User: The target is the cytotoxic translational repressor of a toxin-antitoxin stability system.

Target sequence: MNKINWTSKATKQARKLDRPVRVAIVDAVEQLAEMPDCQNVKALTNHLYGYRLRVGNYRVLFDWDGSIKIVEIQEVRKRDERTY

Starting antibody Fv: VH: EVQLQQSGGELAKPGASVKMSCKSSGYTFTLYMMHWAKQAAGAGLEWIGYIFPLIGSIAYNAAFKGKATLAADKSSSTAYMAAAALTSEDSAVYYCARADDDNQIYWGQGTTLTVSS VL: DVLMTQAPLTLPVSLGDQASISCRSSQALPEDPGNSDIEWYLQKPGQSPALLIYKISNRASGVPDRFSGSGSGTDFTLKISRVEAEDLGVYYCFQEREDEDTFGGGTKLEIK

In silico complex, binder last:
Amino acid sequence: MNKINWTSKATKQARKLDRPVRVAIVDAVEQLAEMPDCQNVKALTNHLYGYRLRVGNYRVLFDWDGSIKIVEIQEVRKRDERTY
Amino acid sequence: EVQLQQSGGELAKPGASVKMSCKSSGYTFTLYMMHWAKQAAGAGLEWIGYIFPLIGSIAYNAAFKGKATLAADKSSSTAYMAAAALTSEDSAVYYCARADDDNQIYWGQGTTLTVSS
Amino acid sequence: DVLMTQAPLTLPVSLGDQASISCRSSQALPEDPGNSDIEWYLQKPGQSPALLIYKISNRASGVPDRFSGSGSGTDFTLKISRVEAEDLGVYYCFQEREDEDTFGGGTKLEIK
């Protein structure tokens, strides 16, 4: 099981979401403890972060280090915004 | 209505530890960040750190790393701040404050800590 | 670390005067301003701080329109168009950033 860590940036982005979205994002992120065996995850190429989790109209950008079993949540963004 | 009720004033000896509380009501505790700030007598406000109970995220001002410890108890809707190895420089009023959606913030009434030999 | 420097430290005024308080950040706001914020607080004697301005220029709920905020980059200003007795107290600027949050040193608005 991976430990889920949130950066201050991602934490503050999540705080600013509407309450139902905030809960949905957090619930979906908790499933990343099962990386690499996760649904709605895509590995990214040519990107600042390694992976994307899709949650409705939102994307969760994260890094995963399987050797130390850490998932680090880097950004939470709406899908029609800039990629980063 | 949103309320933050802080624990009562503390009198402590140098070298002791203290744990103060901030009990919230009128909102869903876990969904909001809780900030802590220090205000020594005659001084300005100093940000200590935050805790976001929904995700367990905590951050500290570098000046308070090793001094302050933040925690939250989801079942009692209570945030805590502990301070260790107290000195007279830790004497201050300590506030909790709930961050919001950019147009409202709620402050507790403050907890006065006095450290004297 | 980011520092917020306020000026003046004490601002004596007569009731009805315009007041202007400045706050300078040691670093410009990040290129993504959606994650960063400049706020202004008023702390009246014996009270907890209260939010006046968020996102540089937006008045918080219930704040009179005689309060205005402005600024960009490293320089930010709070103005009070006509000071009333209820406006007296200590004003703090506050910067929310990705990694840290910081208060300014405060400006005491008082009757001269």
């Amino acid at each position: 099981m991976n430990k889920i860590n949130w950066t201050s940036k991602a934490t503050k982005q999540a705080r600013k979401l509407d309450r139902p979205v905030r809960v949905a994002i957090v619930d979906a992120v908790e499933q990343l403890a099962e990386m690499p065996d996760c649904q709605n995850v895509k590995a990214l190429t040519n990107h600042l972060y390694g992976y994307r989790l899709r949650v409705g109209n939102y994307r969760v950008l994260f890094d995963w280090d399987g050797s130390i079993k850490i998932v680090e949540i880097q950004e939470v963004r709406k899908r029609d915004e800039r990629t980063y | 209505e949103v309320q933050l009720q802080q624990s009562g004033g503390e009198l402590a000896k140098p070298g002791a530890s203290v744990k103060m509380s901030c009990k919230s009501s009128g909102y869903t505790f876990t969904l909001y960040m809780m900030h802590w700030a220090k205000q020594a007598a005659g001084a300005g406000l100093e940000w200590i750190g935050y805790i976001f109970p929904l995700i367990g995220s905590i951050a500290y001002n570098a000046a308070f790393k090793g001094k302050a410890t933040l925690a939250a108890d989801k079942s009692s809707s209570t945030a805590y701040m502990a301070a260790a190895a107290l000195t007279s420089e830790d004497s201050a009023v300590y506030y909790c404050a709930r961050a919001d959606d950019d147009n409202q913030i709620y402050w507790g009434q403050g907890t006065t800590l006095t450290v004297s030999s | 670390d980011v520092l917020m420097t306020q000026a003046p430290l004490t601002l004596p005024v007569s009731l009805g005067d315009q007041a202007s308080i400045s706050c300078r950040s040691s670093q410009a706001l990040p290129e993504d301003p959606g994650n960063s914020d400049i706020e202004w607080y008023l702390q009246k004697p014996g009270q907890s701080p209260a939010l006046l301005i968020y996102k540089i220029s937006n008045r918080a709920s219930g704040v009179p329109d005689r309060f205005s905020g402005s600024g960009s980059g490293t320089d930010f200003t709070l103005k009070i168009s006509r000071v009333e007795a209820e406006d007296l107290g200590v004003y703090y600027c506050f910067q929310e950033r990705e990694d840290e949050d910081t208060f300014g040193g405060g400006t005491k608005l008082e009757i001269k």

Reply: Structures and outcomes alike come from a prediction model's assessment of the interface, with nothing measured in a lab.

User: Numbering each chain sequentially, what does heavy chain (HC) Y32F do?

Reply: HC Y32F is predicted to be helpful and becomes the working design. In CDR-H1, the tyrosine hydrogen bonds to target R19, whereas phenylalanine rests against that arginine. Light chain (LC) E96 also loses its salt bridge to target K12. The ring alone seems sufficient here, though the contacts do not show why dropping the hydroxyl helps.

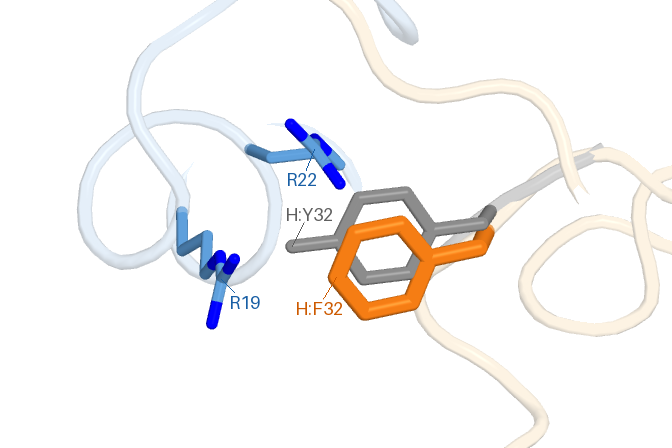
HC Y32F beside target R19 and R22, with the old side chain gray, the new one orange and target residues blue. Dashes in these pictures mark polar contacts in a single prediction; only those that persist from model to model count as bonds in the text.

User: What about HC M33I, next door?

Reply: It scores far below the working design. Methionine lies against target K12 and R15, and with isoleucine the model cannot place the antibody reliably. A flexible, unbranched side chain may fit between these long helix residues better than one branched near the backbone.

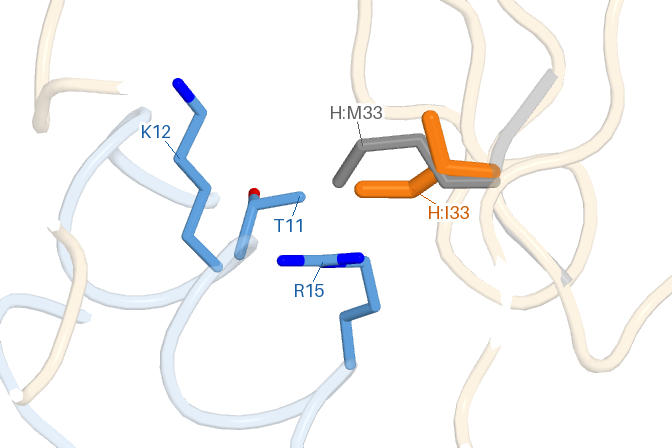
HC M33I with target T11, K12 and R15.

User: And HC F52L in CDR-H2?

Reply: The predicted effect is strongly negative, so HC F52 stays. Its ring touches target T11 and R15, while leucine reaches only T11. A flat aromatic face is a good partner for arginine, and losing that pairing plausibly explains the drop.

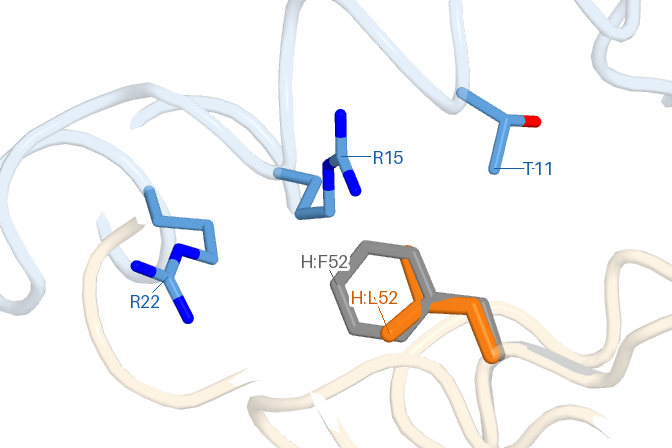
HC F52L near target T11, R15 and R22.

User: How does HC S57A fare?

Reply: It is predicted to be harmless but brings no gain, so it is not kept. This CDR-H2 serine touches target T11 and hydrogen bonds to it; alanine keeps only the touch. LC E96 gains a salt bridge to target K16. The hydrogen bond appears dispensable.

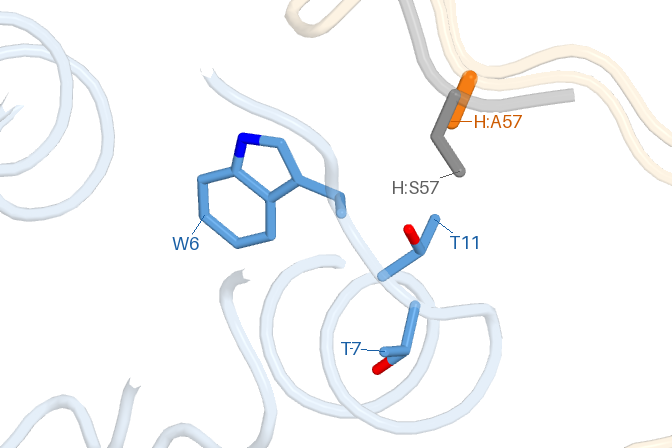
HC S57A alongside target W6, T7 and T11.

User: What happens with HC M33L + LC N35I + LC R97L?

Reply: This candidate is predicted to be harmful and is dropped. HC L33 keeps target R15 but loses K12. In CDR-L1, LC I35 touches only target Q13, where asparagine also reaches K12 and K16. LC L97 preserves the CDR-L3 backbone hydrogen bond to target K12, while HC F32 comes away from target R19. Thinner packing may be responsible, but no single mutation can be blamed.

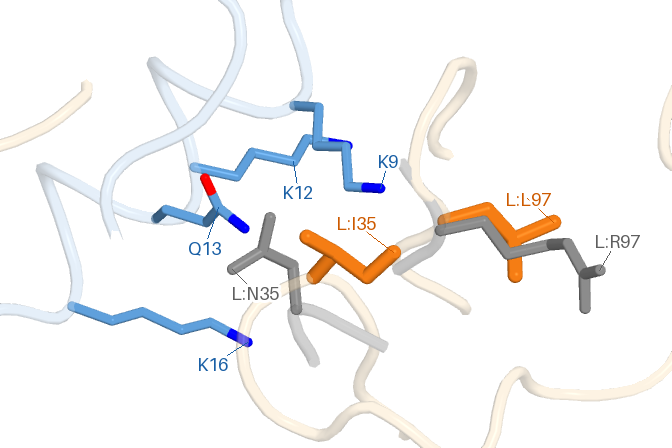
LC N35I + LC R97L with target K9, K12, Q13 and K16.

User: What does LC G34L do?

Reply: LC G34L is predicted to be advantageous and joins the working design. The CDR-L1 glycine only grazes target K16. Leucine sits against target Q13, and its backbone hydrogen bonds to K16. Other residues engage too: the LC P33 backbone bonds to target K16, LC N35 bonds to target Q13, and LC E96 forms a salt bridge with target K16. Replacing flexible glycine may both add surface and steady the loop against the helix.

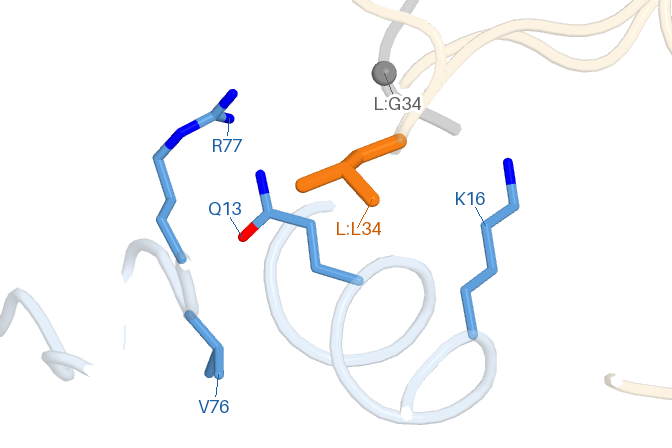
LC G34L among target Q13, K16, V76 and R77.

User: How about HC Y50N + HC S57R + HC A59P?

Reply: Together they are predicted to be severely damaging, and the working design stands. Beforehand, HC Y50 hydrogen bonds to target S8, HC Y50 and S57 both rest on target T11, and HC A59 brushes target S8. Afterwards, no dependable arrangement emerges. Removing a ring, adding positive charge near a basic surface or constraining the backbone with proline could each upset CDR-H2.

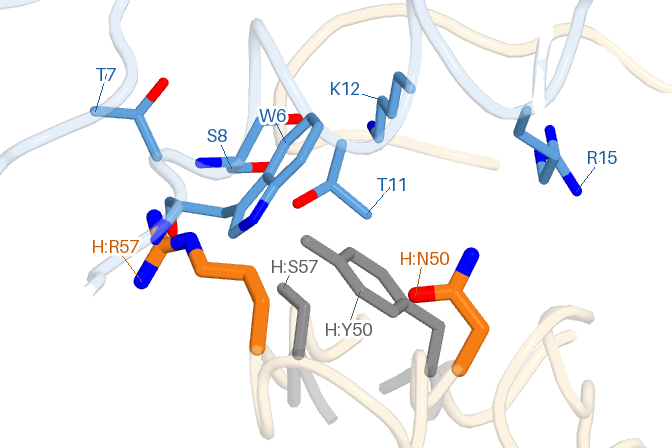
HC Y50N + HC S57R around target W6, S8, T11 and K12.

User: Does HC S57A behave differently now that LC L34 is present?

Reply: No, it is again predicted to be tolerated, and serine stays. Alanine still meets target T11 without the hydrogen bond, suggesting that a small side chain is enough.

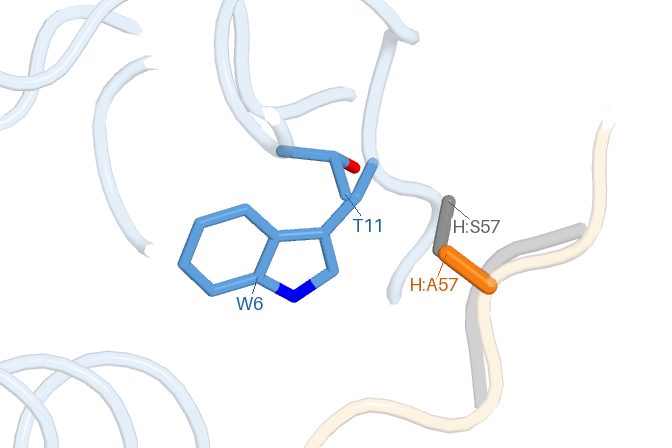
HC S57A next to target W6 and T11.

User: What about HC D101W in CDR-H3?

Reply: It scores about level with the working design and is not carried forward. Aspartate forms salt bridges with target R19 and R22. Tryptophan instead leans on target K16 and hydrogen bonds to its backbone, while the LC S36 backbone also bonds to that lysine. The new contacts may offset the lost charge pairing.

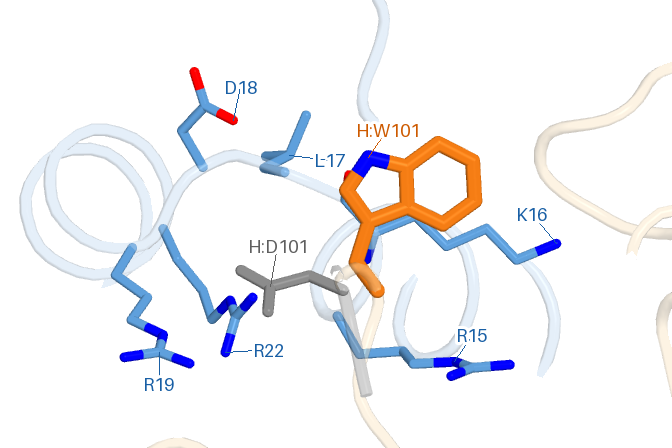
HC D101W with target R15, K16, R19 and R22.

User: And HC F32E + HC A59T + LC N35W?

Reply: The predicted effect is negative, so none is kept. HC E32 trades packing on target R19 for salt bridges to R15, R19 and R22, and nearby HC residues gain packing. HC T59, like alanine, hardly reaches target S8. LC W35 still touches target Q13 but gives up asparagine's hydrogen bond to it and its contacts with target K9. LC P33 and L34 lose their backbone bonds to target K16, and the leucine leaves target Q13. Disturbing CDR-L1 may outweigh the added salt bridges, though the mutations are not separated.

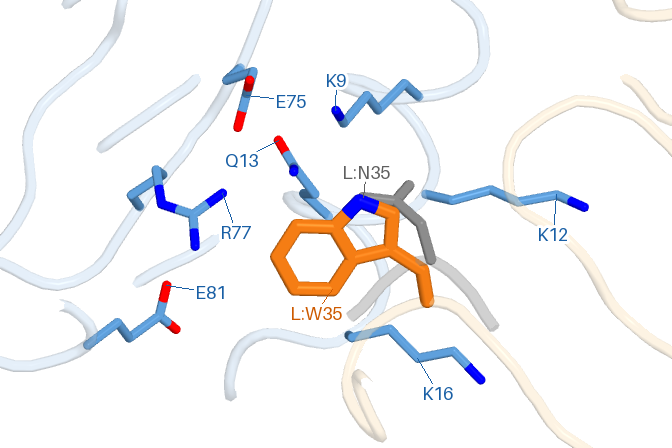
LC N35W amid target K9, K12, Q13, K16 and R77.

User: What is the effect of LC E98Y?

Reply: It scores below the working design and is set aside. Tyrosine keeps this CDR-L3 position against target K9 and makes a backbone-to-backbone hydrogen bond with it, but glutamate's salt bridge to K9 and backbone bond to target S8 disappear. LC L34 and N35 also lose contacts, although LC S36 gains a backbone bond to target K16. The acid may help position both LC loops.

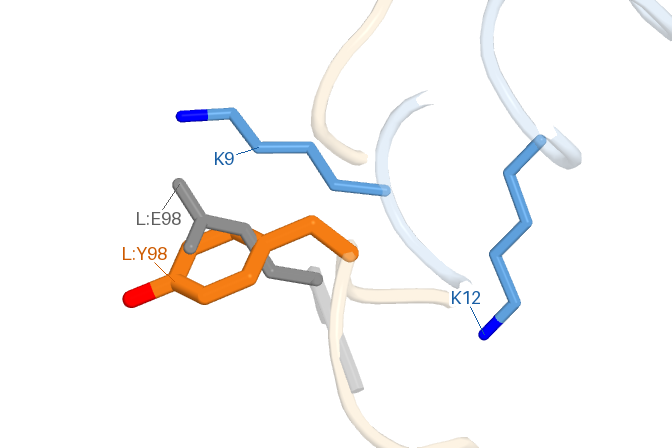
LC E98Y beside target K9 and K12.

User: How does HC I55N turn out?

Reply: It is predicted to be very harmful, so isoleucine remains. HC I55 in CDR-H2 nestles against target W6, T11 and V26, and the asparagine variant yields no trustworthy complex. That patch is largely nonpolar, so an amide would probably shed water without finding enough hydrogen bond partners in return.

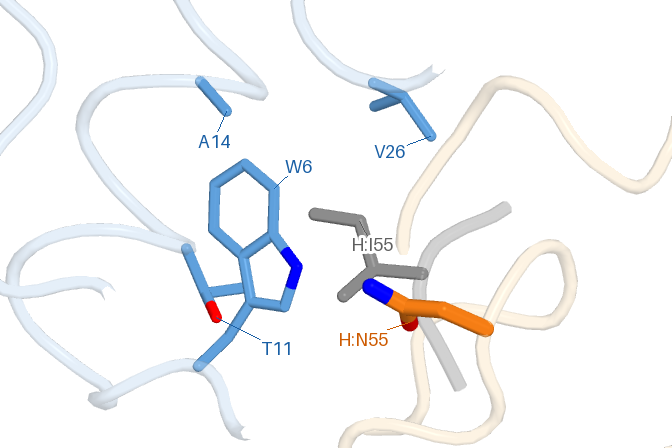
HC I55N, overlaid on the earlier design's pose, with target W6, T11, A14 and V26.

User: What about LC D101R?

Reply: This candidate scores far below the working design and is discarded. The CDR-L3 aspartate forms a salt bridge with target K12, whereas with arginine the antibody's placement becomes uncertain. Reversing the charge likely turns attraction into repulsion, and the added length may crowd the site.

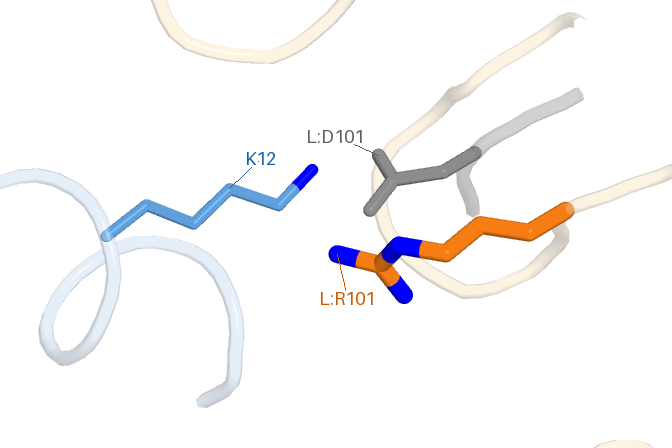
LC D101R with target K12.

User: What does HC A99S + LC P30E + LC N35V do?

Reply: The predicted effect is positive, and all three enter the working design. HC A99 skims target R15, while neither HC S99 nor either residue at LC 30 holds a lasting target contact. LC V35 lies against target K9 and K12, replacing asparagine's packing and hydrogen bonds at K9 and Q13. LC D32 gains a hydrogen bond to target Q13. Meanwhile HC M33 leaves target K12, HC Y50 loses its bond to target S8, and LC P33 loses its bond to target K16. Valine may suit the lysines' hydrocarbon stems, and glutamate the generally positive surface, but the credit cannot be divided.

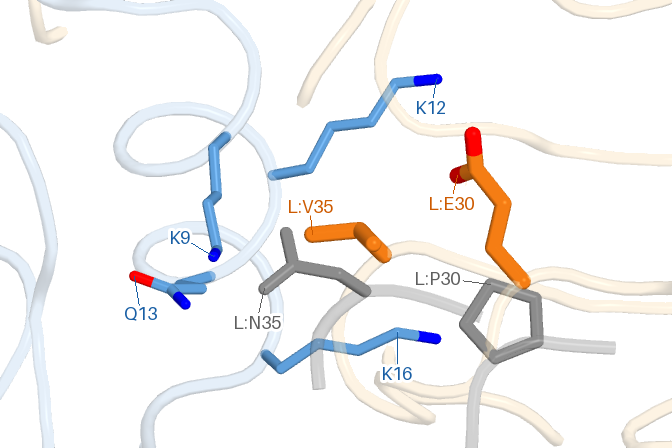
LC P30E + LC N35V with target K9, K12, Q13 and K16.

User: And HC F32Y + HC S57A + LC E100T?

Reply: The combination is predicted to be harmless, without improving the working design, which stays unchanged. HC Y32 only brushes target R19 and R22, where phenylalanine rests on R19. HC A57 touches target T11 without a hydrogen bond, and LC 100 stays marginal to target K12. HC D101 loses its salt bridge to target R19, but positively charged HC R98 is also no longer close to that arginine, so the changes may cancel.

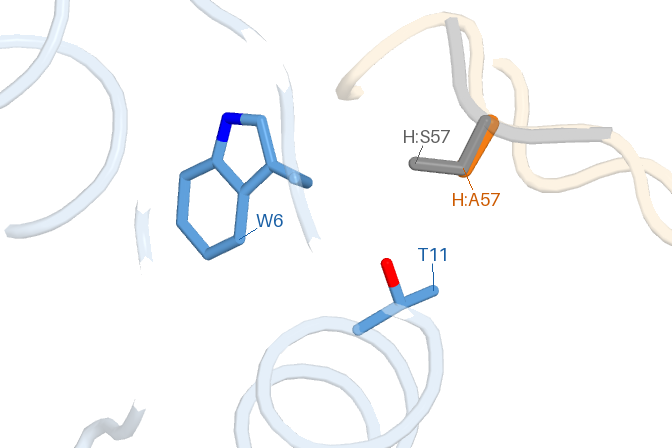
HC S57A near target W6 and T11.

User: What happens with HC Q104L?

Reply: It is predicted to be damaging and is not adopted. Neither residue at this CDR-H3 position touches the target consistently, and HC M33 actually gains packing against target T11 and K12. The contacts do not explain this result.

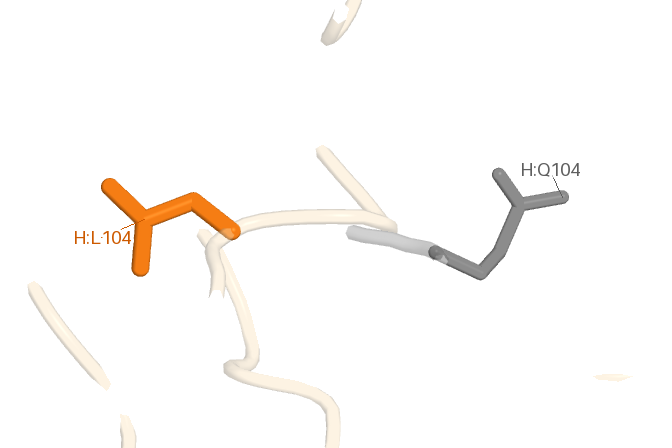
HC Q104L, with the old binder overlaid on the new pose and no target residue near enough to draw.

User: What about HC F32Y alone?

Reply: The predicted effect is neutral, so phenylalanine stays. Tyrosine exchanges packing on target R19 for glancing contact with R19 and R22, while HC R98 no longer sits near the like charge of target R19. Since reversing HC Y32F has no clear cost here, its earlier benefit seems to depend on the surrounding sequence.

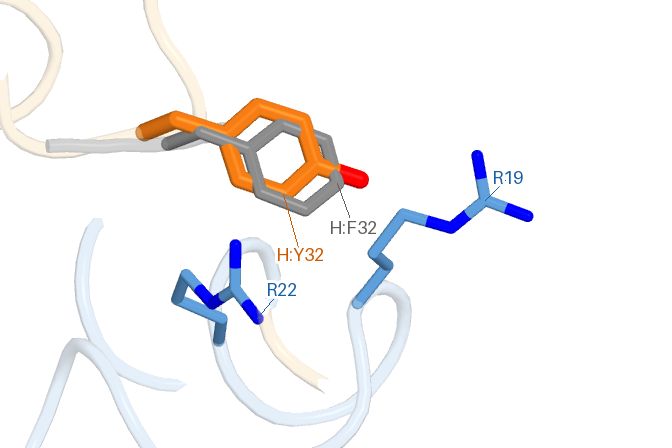
HC F32Y alongside target R19 and R22.

User: Which design comes out best overall?

Reply: The one carrying HC Y32F + HC A99S + LC P30E + LC G34L + LC N35V. It scores far above the starting design, and its interface is predicted with moderate confidence.

Its sequence: VH: EVQLQQSGGELAKPGASVKMSCKSSGYTFTLFMMHWAKQAAGAGLEWIGYIFPLIGSIAYNAAFKGKATLAADKSSSTAYMAAAALTSEDSAVYYCARSDDDNQIYWGQGTTLTVSS VL: DVLMTQAPLTLPVSLGDQASISCRSSQALEEDPLVSDIEWYLQKPGQSPALLIYKISNRASGVPDRFSGSGSGTDFTLKISRVEAEDLGVYYCFQEREDEDTFGGGTKLEIK

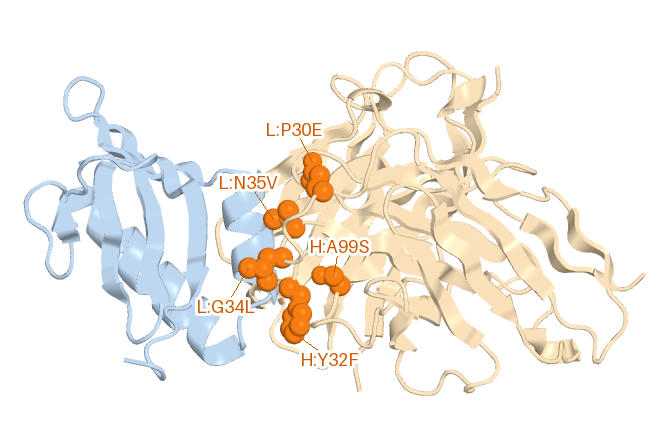
The whole final complex, with the target pale blue, the binder pale orange and side chains that differ from the start as orange spheres.

User: What does this target want from a binder?

Reply: The predictions favor nonpolar packing combined with acids that meet the target's lysines and arginines. On the heavy chain, they favor hydrophobic HC I55 against target W6, T11 and V26, aromatic HC F52 across target T11 and R15, and flexible HC M33 beside target R15. On the light chain, they favor acidic LC D101 at target K12, glutamate over tyrosine at LC 98 near target K9, and leucine over glycine at LC 34 by target Q13 and K16. LC V35 is supported only as part of a combination.

There is more freedom at HC 57, which accepts serine or alanine, and HC 101, which accepts aspartate or tryptophan. In the final design, HC 32 takes phenylalanine or tyrosine.

The predictions disfavor a polar amide on the hydrophobic patch, positive charge facing target K12, isoleucine at HC 33 and loss of the HC 52 ring. They also disfavor leucine at HC 104, despite its lack of steady contact. Extra salt bridges do not guarantee a better candidate, particularly when CDR-L1 loses its modelled hold on the helix.